A tyrosine on a loop, just ahead of a short helix, was the most distinctive residue at this site on a helix-turn-helix domain-containing protein from Providencia. The designs were variants of a helical, 91-residue minibinder. Every structure and outcome here was predicted by computation, and none was tested by experiment.

Target sequence: MLRNNKNLGLHLKKTSTLKHISANEMAELLYIPTEYYLSYENGEKTIYADHLFHISKILNVDIRQLINTYLE

Starting binder: MKKKKKKLKKKLQKAFKRQVEYYKDEIREAKKLGEPIDVTGNSFEDEFNEIMYEFLEEISEEVPELLDAIGEIIEEVFKEAKKEIKKEAKK

Each candidate was made from the baseline, the best design up to that point, and compared with it. The starting binder could not be placed on the target with confidence, so its residues had no reliable contacts to describe.

The first candidate, E45N, replaced a glutamate in the binder's second helix with a shorter, neutral amide. Predicted affinity for the target was maintained, and the baseline stayed. Asn45 packed against target Tyr48, but that contact brought no evident advantage.

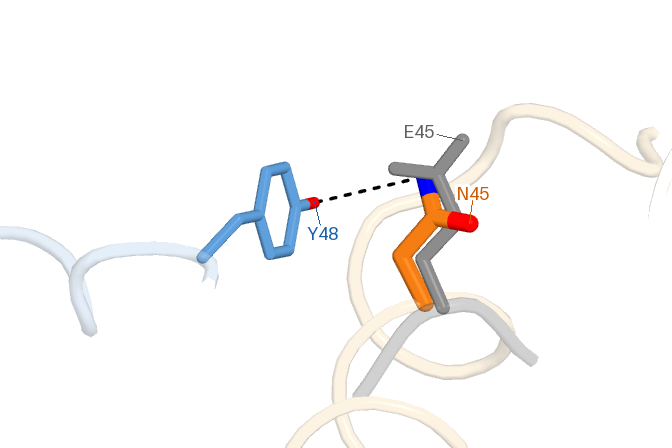
E45N beside target Tyr48, with the old side chain in gray, the new one in orange and target residues in blue. These views use one predicted model apiece and draw its polar contacts as dashes; the discussion ignores those that don't recur across predictions.

Y53H exchanged a tyrosine in the same helix for a smaller, more polar ring. Introducing it decreased predicted affinity, and it was dropped. The placement remained uncertain, so the idea that this position needed a larger, greasier ring was only a guess.

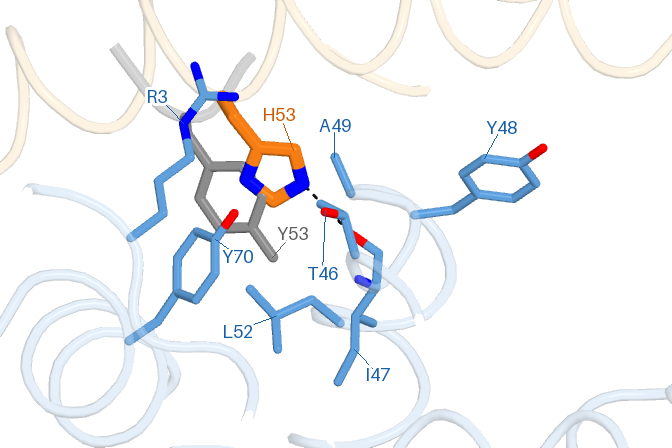
Y53H with target Ile47, Tyr48, Ala49, Leu52 and Tyr70.

P64E put an acid in place of a proline in the binder's third helix. Judged against the baseline, its modelled hold was looser, and it was set aside. No reliable contacts explained this, although proline restricts the backbone and may have helped to set the start of that helix.

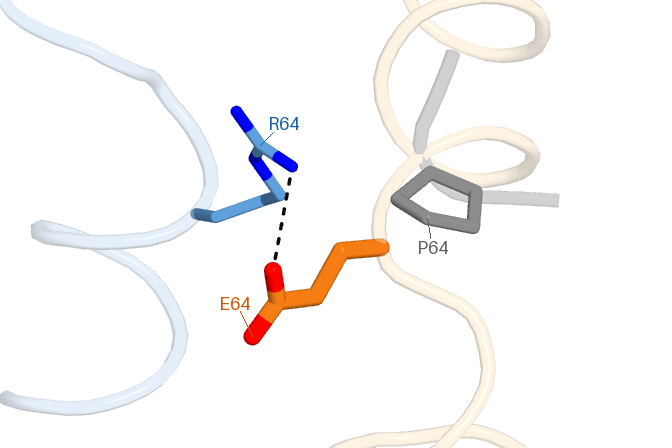
P64E with target Arg64.

E57I swapped a second-helix glutamate for a branched hydrophobic residue. Predicted affinity stayed about level, and the mutation was not kept. The binder still had no settled position, so the extra nonpolar surface had no identifiable partner.

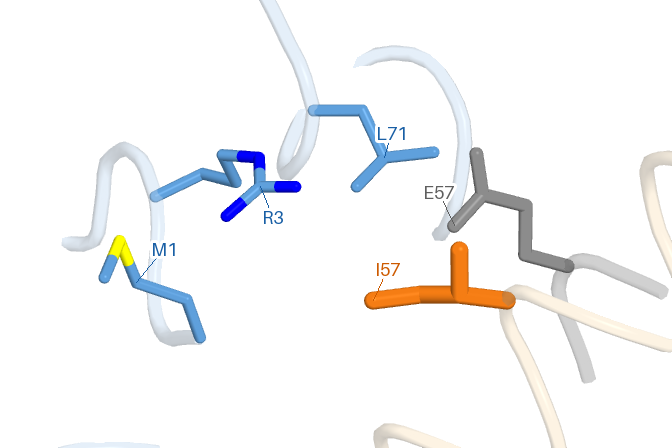
E57I with target Met1, Arg3 and Leu71.

Y53F removed only the hydroxyl from binder Tyr53. It left predicted affinity essentially unchanged, and the tyrosine stayed. The new ring packed against target Ile47, Tyr48, Ala49, Leu52 and Tyr70. That largely nonpolar setting suggested why phenylalanine was tolerated where histidine was not.

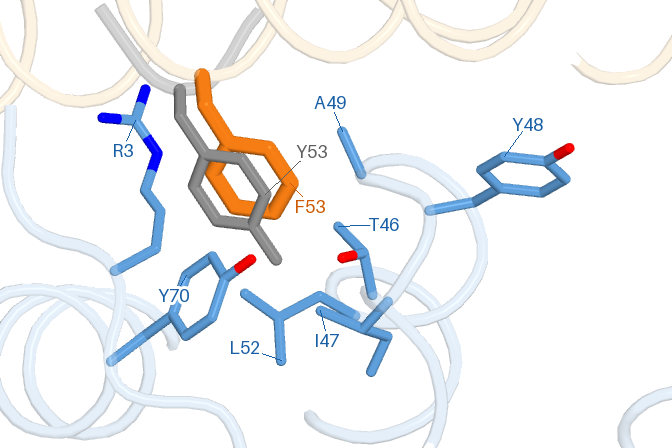
Y53F with target Ile47, Tyr48, Ala49, Leu52 and Tyr70.

L67R replaced a leucine in the binder's third helix with a long, positive side chain. Its computed hold was looser than the baseline's, and it was discarded. Repulsion from target Arg64 was conceivable, but the placement was too uncertain to show it.

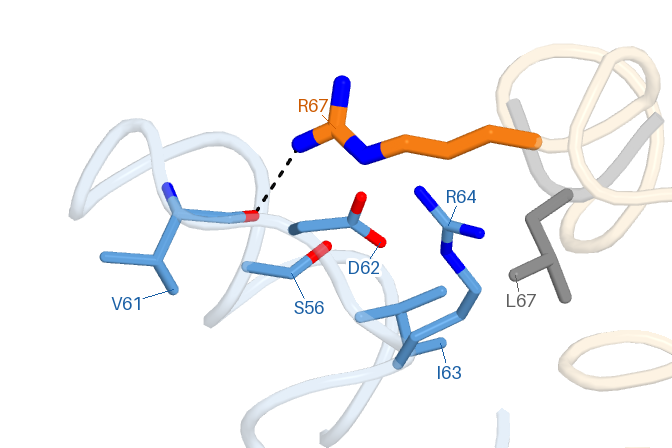
L67R with target Asp62, Ile63 and Arg64.

L67D gave the same binder leucine's position a short, negative side chain. Predicted affinity was maintained, and the baseline stood. Again there were no trustworthy contacts. Since the acid was tolerated, loss of leucine alone seemed an incomplete explanation for the arginine result.

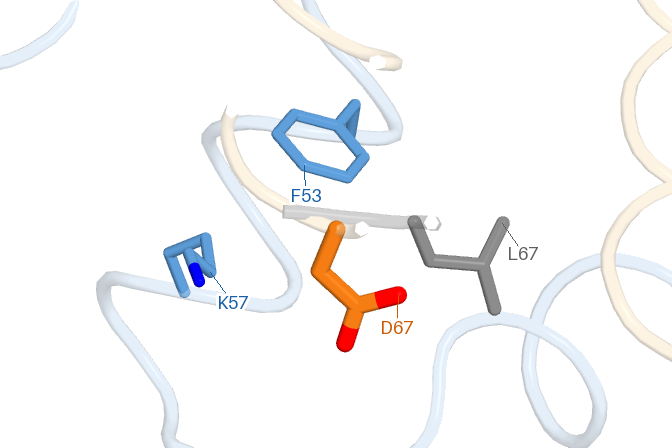
L67D with target Phe53 and Lys57, the old binder being laid onto the new pose.

I70M traded a third-helix isoleucine for methionine. Introducing it increased predicted affinity, and this candidate became the baseline. Met70 packed on target Phe53. Methionine is longer and more flexible than isoleucine, which plausibly let it settle against the aromatic ring.

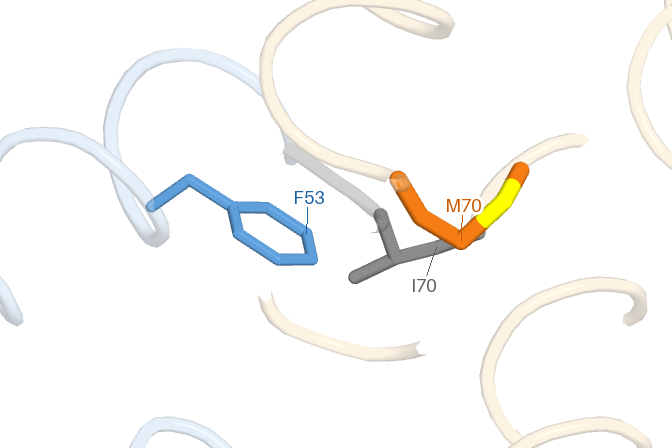
I70M with target Phe53.

E45M changed a binder glutamate that, in the new baseline, only grazed target Tyr48. The modelled hold became much firmer, and the mutation was carried forward. Met45 also only grazed Tyr48, so its own contacts did not explain the gain. Elsewhere, binder Ile74 now packed on target Ala49, and binder Phe78 on target Tyr48 and Ala49. The benefit probably came indirectly, through better seating of the third helix.

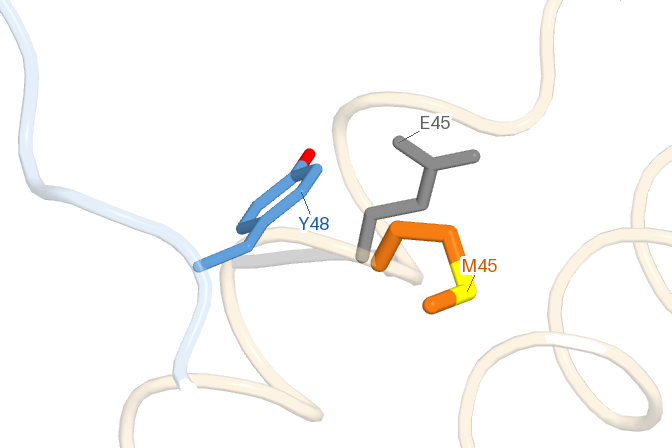
E45M with target Tyr48.

E75K reversed the charge of a third-helix glutamate that packed on target Asp50. Predicted affinity worsened sharply, and the candidate was rejected. Lys75 hardly reached Asp50, although binder Met45 gained packing on target Tyr48. A lysine near an aspartate looked attractive on paper, but no salt bridge formed. The lost packing may have mattered, though it scarcely explained so large a drop.

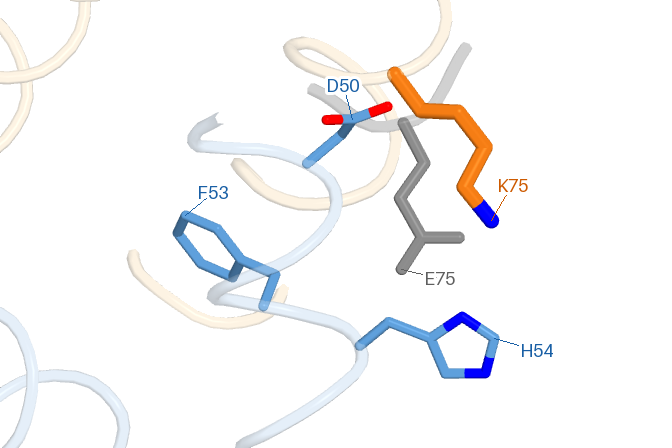
E75K with target Asp50, Phe53 and His54.

F78R replaced the binder ring that lay across target Tyr48, Ala49 and Asp50. It greatly decreased predicted affinity and was not kept. The variant could no longer be placed confidently, which suggested that the ring helped anchor the whole binder.

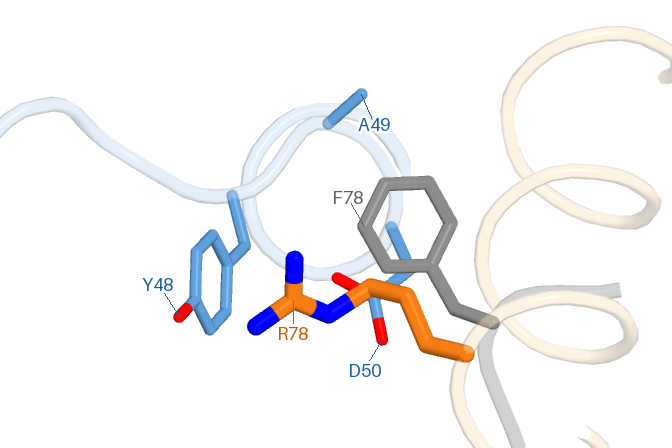
F78R with target Tyr48, Ala49 and Asp50, the variant being laid onto the earlier design's pose.

I74M altered the binder isoleucine that packed on target Ala49, Asp50 and Phe53. Against the baseline, the computed hold was far looser, so the isoleucine stayed. Met74 kept only Phe53, and binder Phe78 lost its packing on target Tyr48, Ala49 and Asp50, while binder Met45 gained some on Tyr48. The substitution that had helped at binder position 70 apparently disturbed a close fit here, where a compact, branched shape may have kept the helix seated.

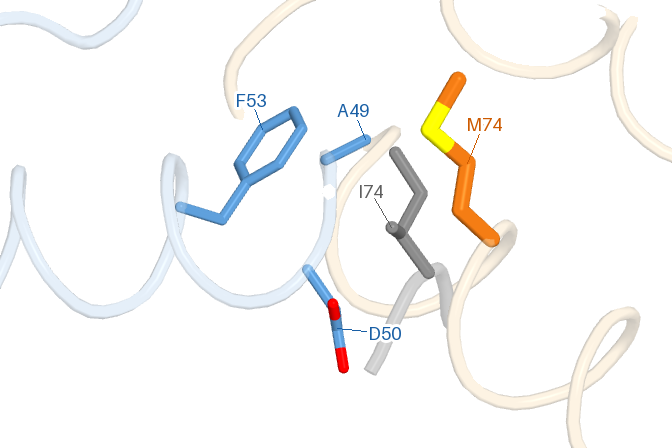
I74M with target Ala49, Asp50 and Phe53.

N49M/E54D/E75L changed three binder residues together. Asn49 had hydrogen-bonded to the backbone of target Ile47 and Ala49 and packed on Tyr48. Binder Glu54 had brushed target Met1 and Arg3, and binder Glu75 had packed on target Asp50. Predicted affinity worsened greatly, and the set was discarded. No dependable placement remained. Methionine could not have reproduced the asparagine's hydrogen bonds, making N49M a reasonable suspect, but none of these mutations was tested alone.

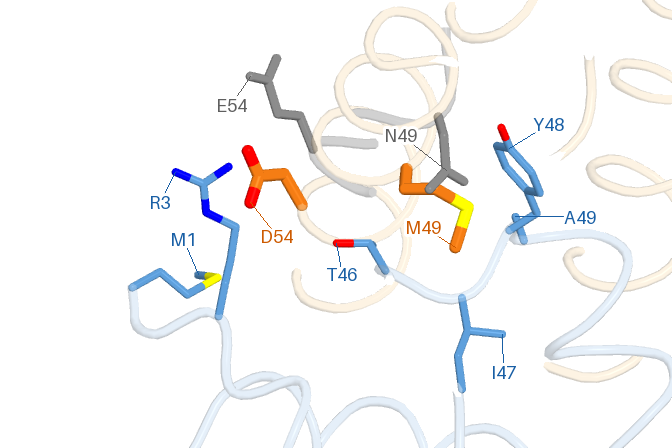
N49M and E54D with target Met1, Arg3, Ile47, Tyr48 and Ala49.

E57K/S60M/E75K also combined three mutations. Binder Glu57 had packed on target Met1 and Leu71, binder Ser60 had just touched target Asn68, and binder Glu75 had rested on target Asp50. Introducing the set increased predicted affinity, and it became the baseline. Lys57 kept the Leu71 contact, Met60 packed on target Arg64 and Ile67, and Lys75 again barely met Asp50. The longer methionine plausibly added useful nonpolar contact, but the credit could not be divided. E75K had been very costly alone, so either its companions outweighed it or its effect depended on them.

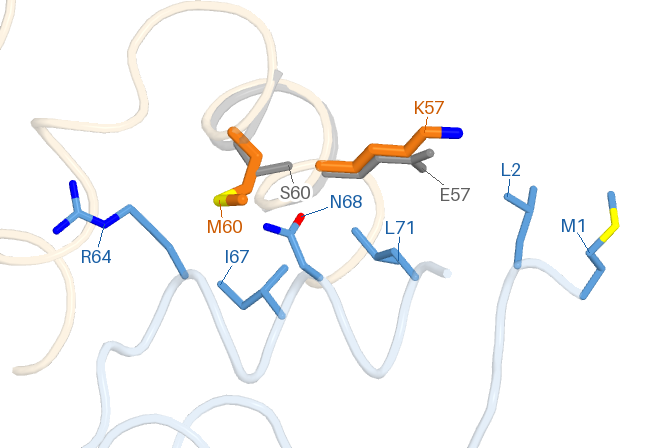
E57K and S60M with target Met1, Arg64, Ile67, Asn68 and Leu71.

D46A/M52A/F78R removed a binder aspartate that hydrogen-bonded to target Tyr48, a methionine that skimmed target Ala49, and the ring covering target Tyr48, Ala49 and Asp50. The modelled hold was far looser, and the baseline stayed. Ala46 made no steady contact, Ala52 still skimmed Ala49, and Arg78 packed on Tyr48 and formed a salt bridge with Asp50. Binder Ile74 lost target Phe53, binder Leu67 moved from target Ile67 to Phe53 and Ile63, and binder Lys75 packed on Asp50. The third helix seemed to have shifted, though this candidate could not show which mutation was responsible.

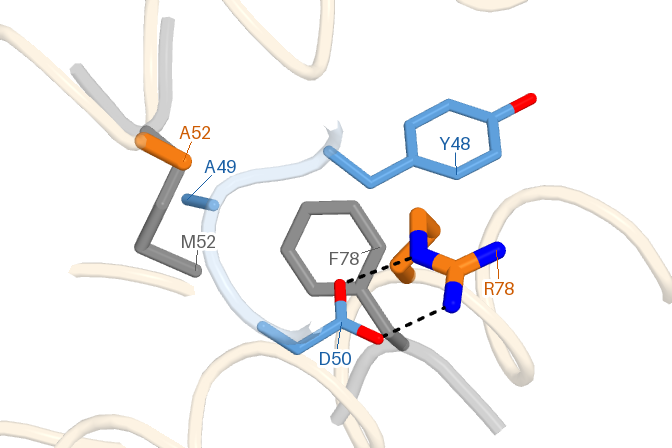
F78R and M52A with target Tyr48, Ala49 and Asp50.

F78R was then tried alone on this baseline, again replacing the ring on target Tyr48, Ala49 and Asp50. Predicted affinity worsened sharply, and it was rejected. Arg78 packed on Tyr48 and Asp50 and made the salt bridge, but lost Ala49. Binder Asp46 lost its hydrogen bond to Tyr48, and binder Leu67 slid from target Ile67 to Ile63. An exposed salt bridge, competing with water, was apparently a poor substitute for a well-fitted ring.

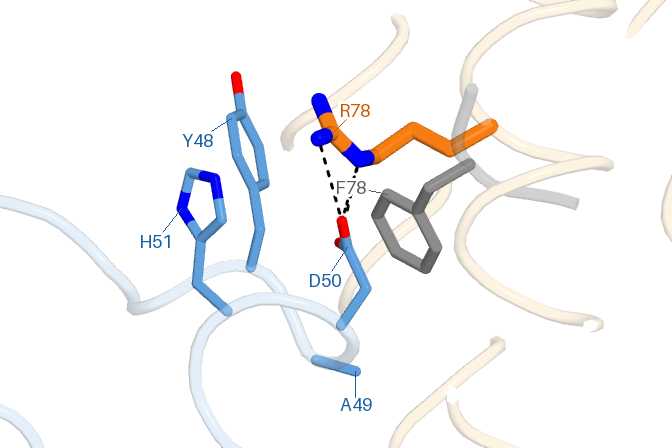
F78R with target Tyr48, Ala49, Asp50 and His51.

D46A alone removed the binder carboxylate that hydrogen-bonded to target Tyr48. Introducing it greatly decreased predicted affinity, so the aspartate stayed. Ala46 had no lasting contact, and binder Phe78 lost its packing on target Tyr48 and Ala49. Binder Met52 gained packing on Ala49, and binder Asp68 moved away from the like-charged target Asp62, but neither compensated. Together with F78R, this suggested that the hydrogen bond and the ring supported each other around Tyr48.

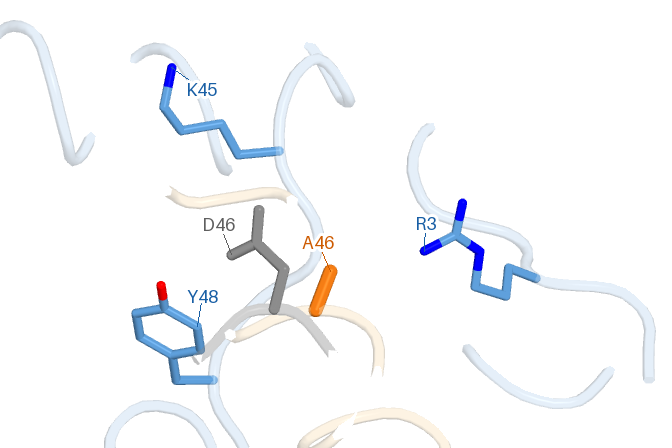
D46A with target Arg3, Lys45 and Tyr48.

The best design overall carried E45M/E57K/S60M/I70M/E75K. It was predicted to bind far better than the start, with a confidently modelled interface.

Final binder: MKKKKKKLKKKLQKAFKRQVEYYKDEIREAKKLGEPIDVTGNSFMDEFNEIMYEFLKEIMEEVPELLDAMGEIIKEVFKEAKKEIKKEAKK

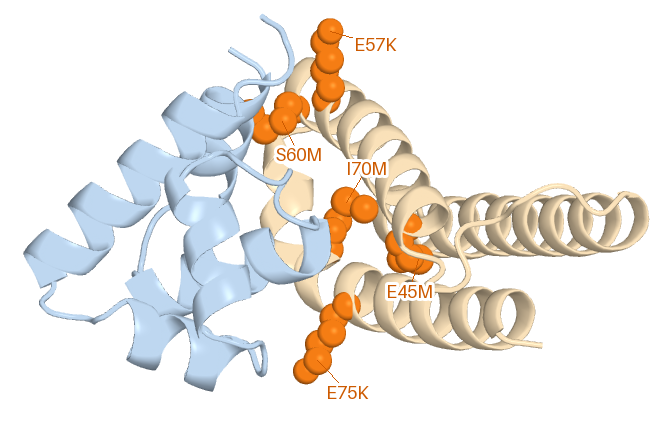
The final complex, with the target in pale blue, the binder in pale orange and side chains that differ from the start as orange spheres.

The predictions favored a binder built around target Tyr48, Ala49 and Asp50. The best-supported needs were a hydrogen-bonding aspartate at binder position 46, a compact, branched isoleucine at 74 and an aromatic ring at 78. Binder Asn49 and Tyr53 hydrogen-bonded to the target's backbone in this region, and that tyrosine also packed on target Ala49, Leu52 and Tyr70. Methionine was favored at binder positions 45 and 70, although neither was a main contact in the final model.

Beyond this center, binder Leu56, Met60 and Leu67 covered the patch formed by target Phe53, Arg64 and Ile67, and binder Lys57 lay on target Leu71. At the edges, binder Glu50 and Glu54 formed salt bridges with target Arg3, and binder Lys82 with target Asp50. These roles rested mainly on the modelled structure, as did a possible weakness, the closeness of binder Asp68 to target Asp62.

The predictions argued against alanine at binder position 46, methionine at 74 and arginine at 78, and less firmly against histidine at 53, glutamate at 64 and arginine at 67. Lysine at 75 was acceptable only alongside other mutations. Above all, they favored preserving the close fit around target Tyr48 over trading it for a new charge pair.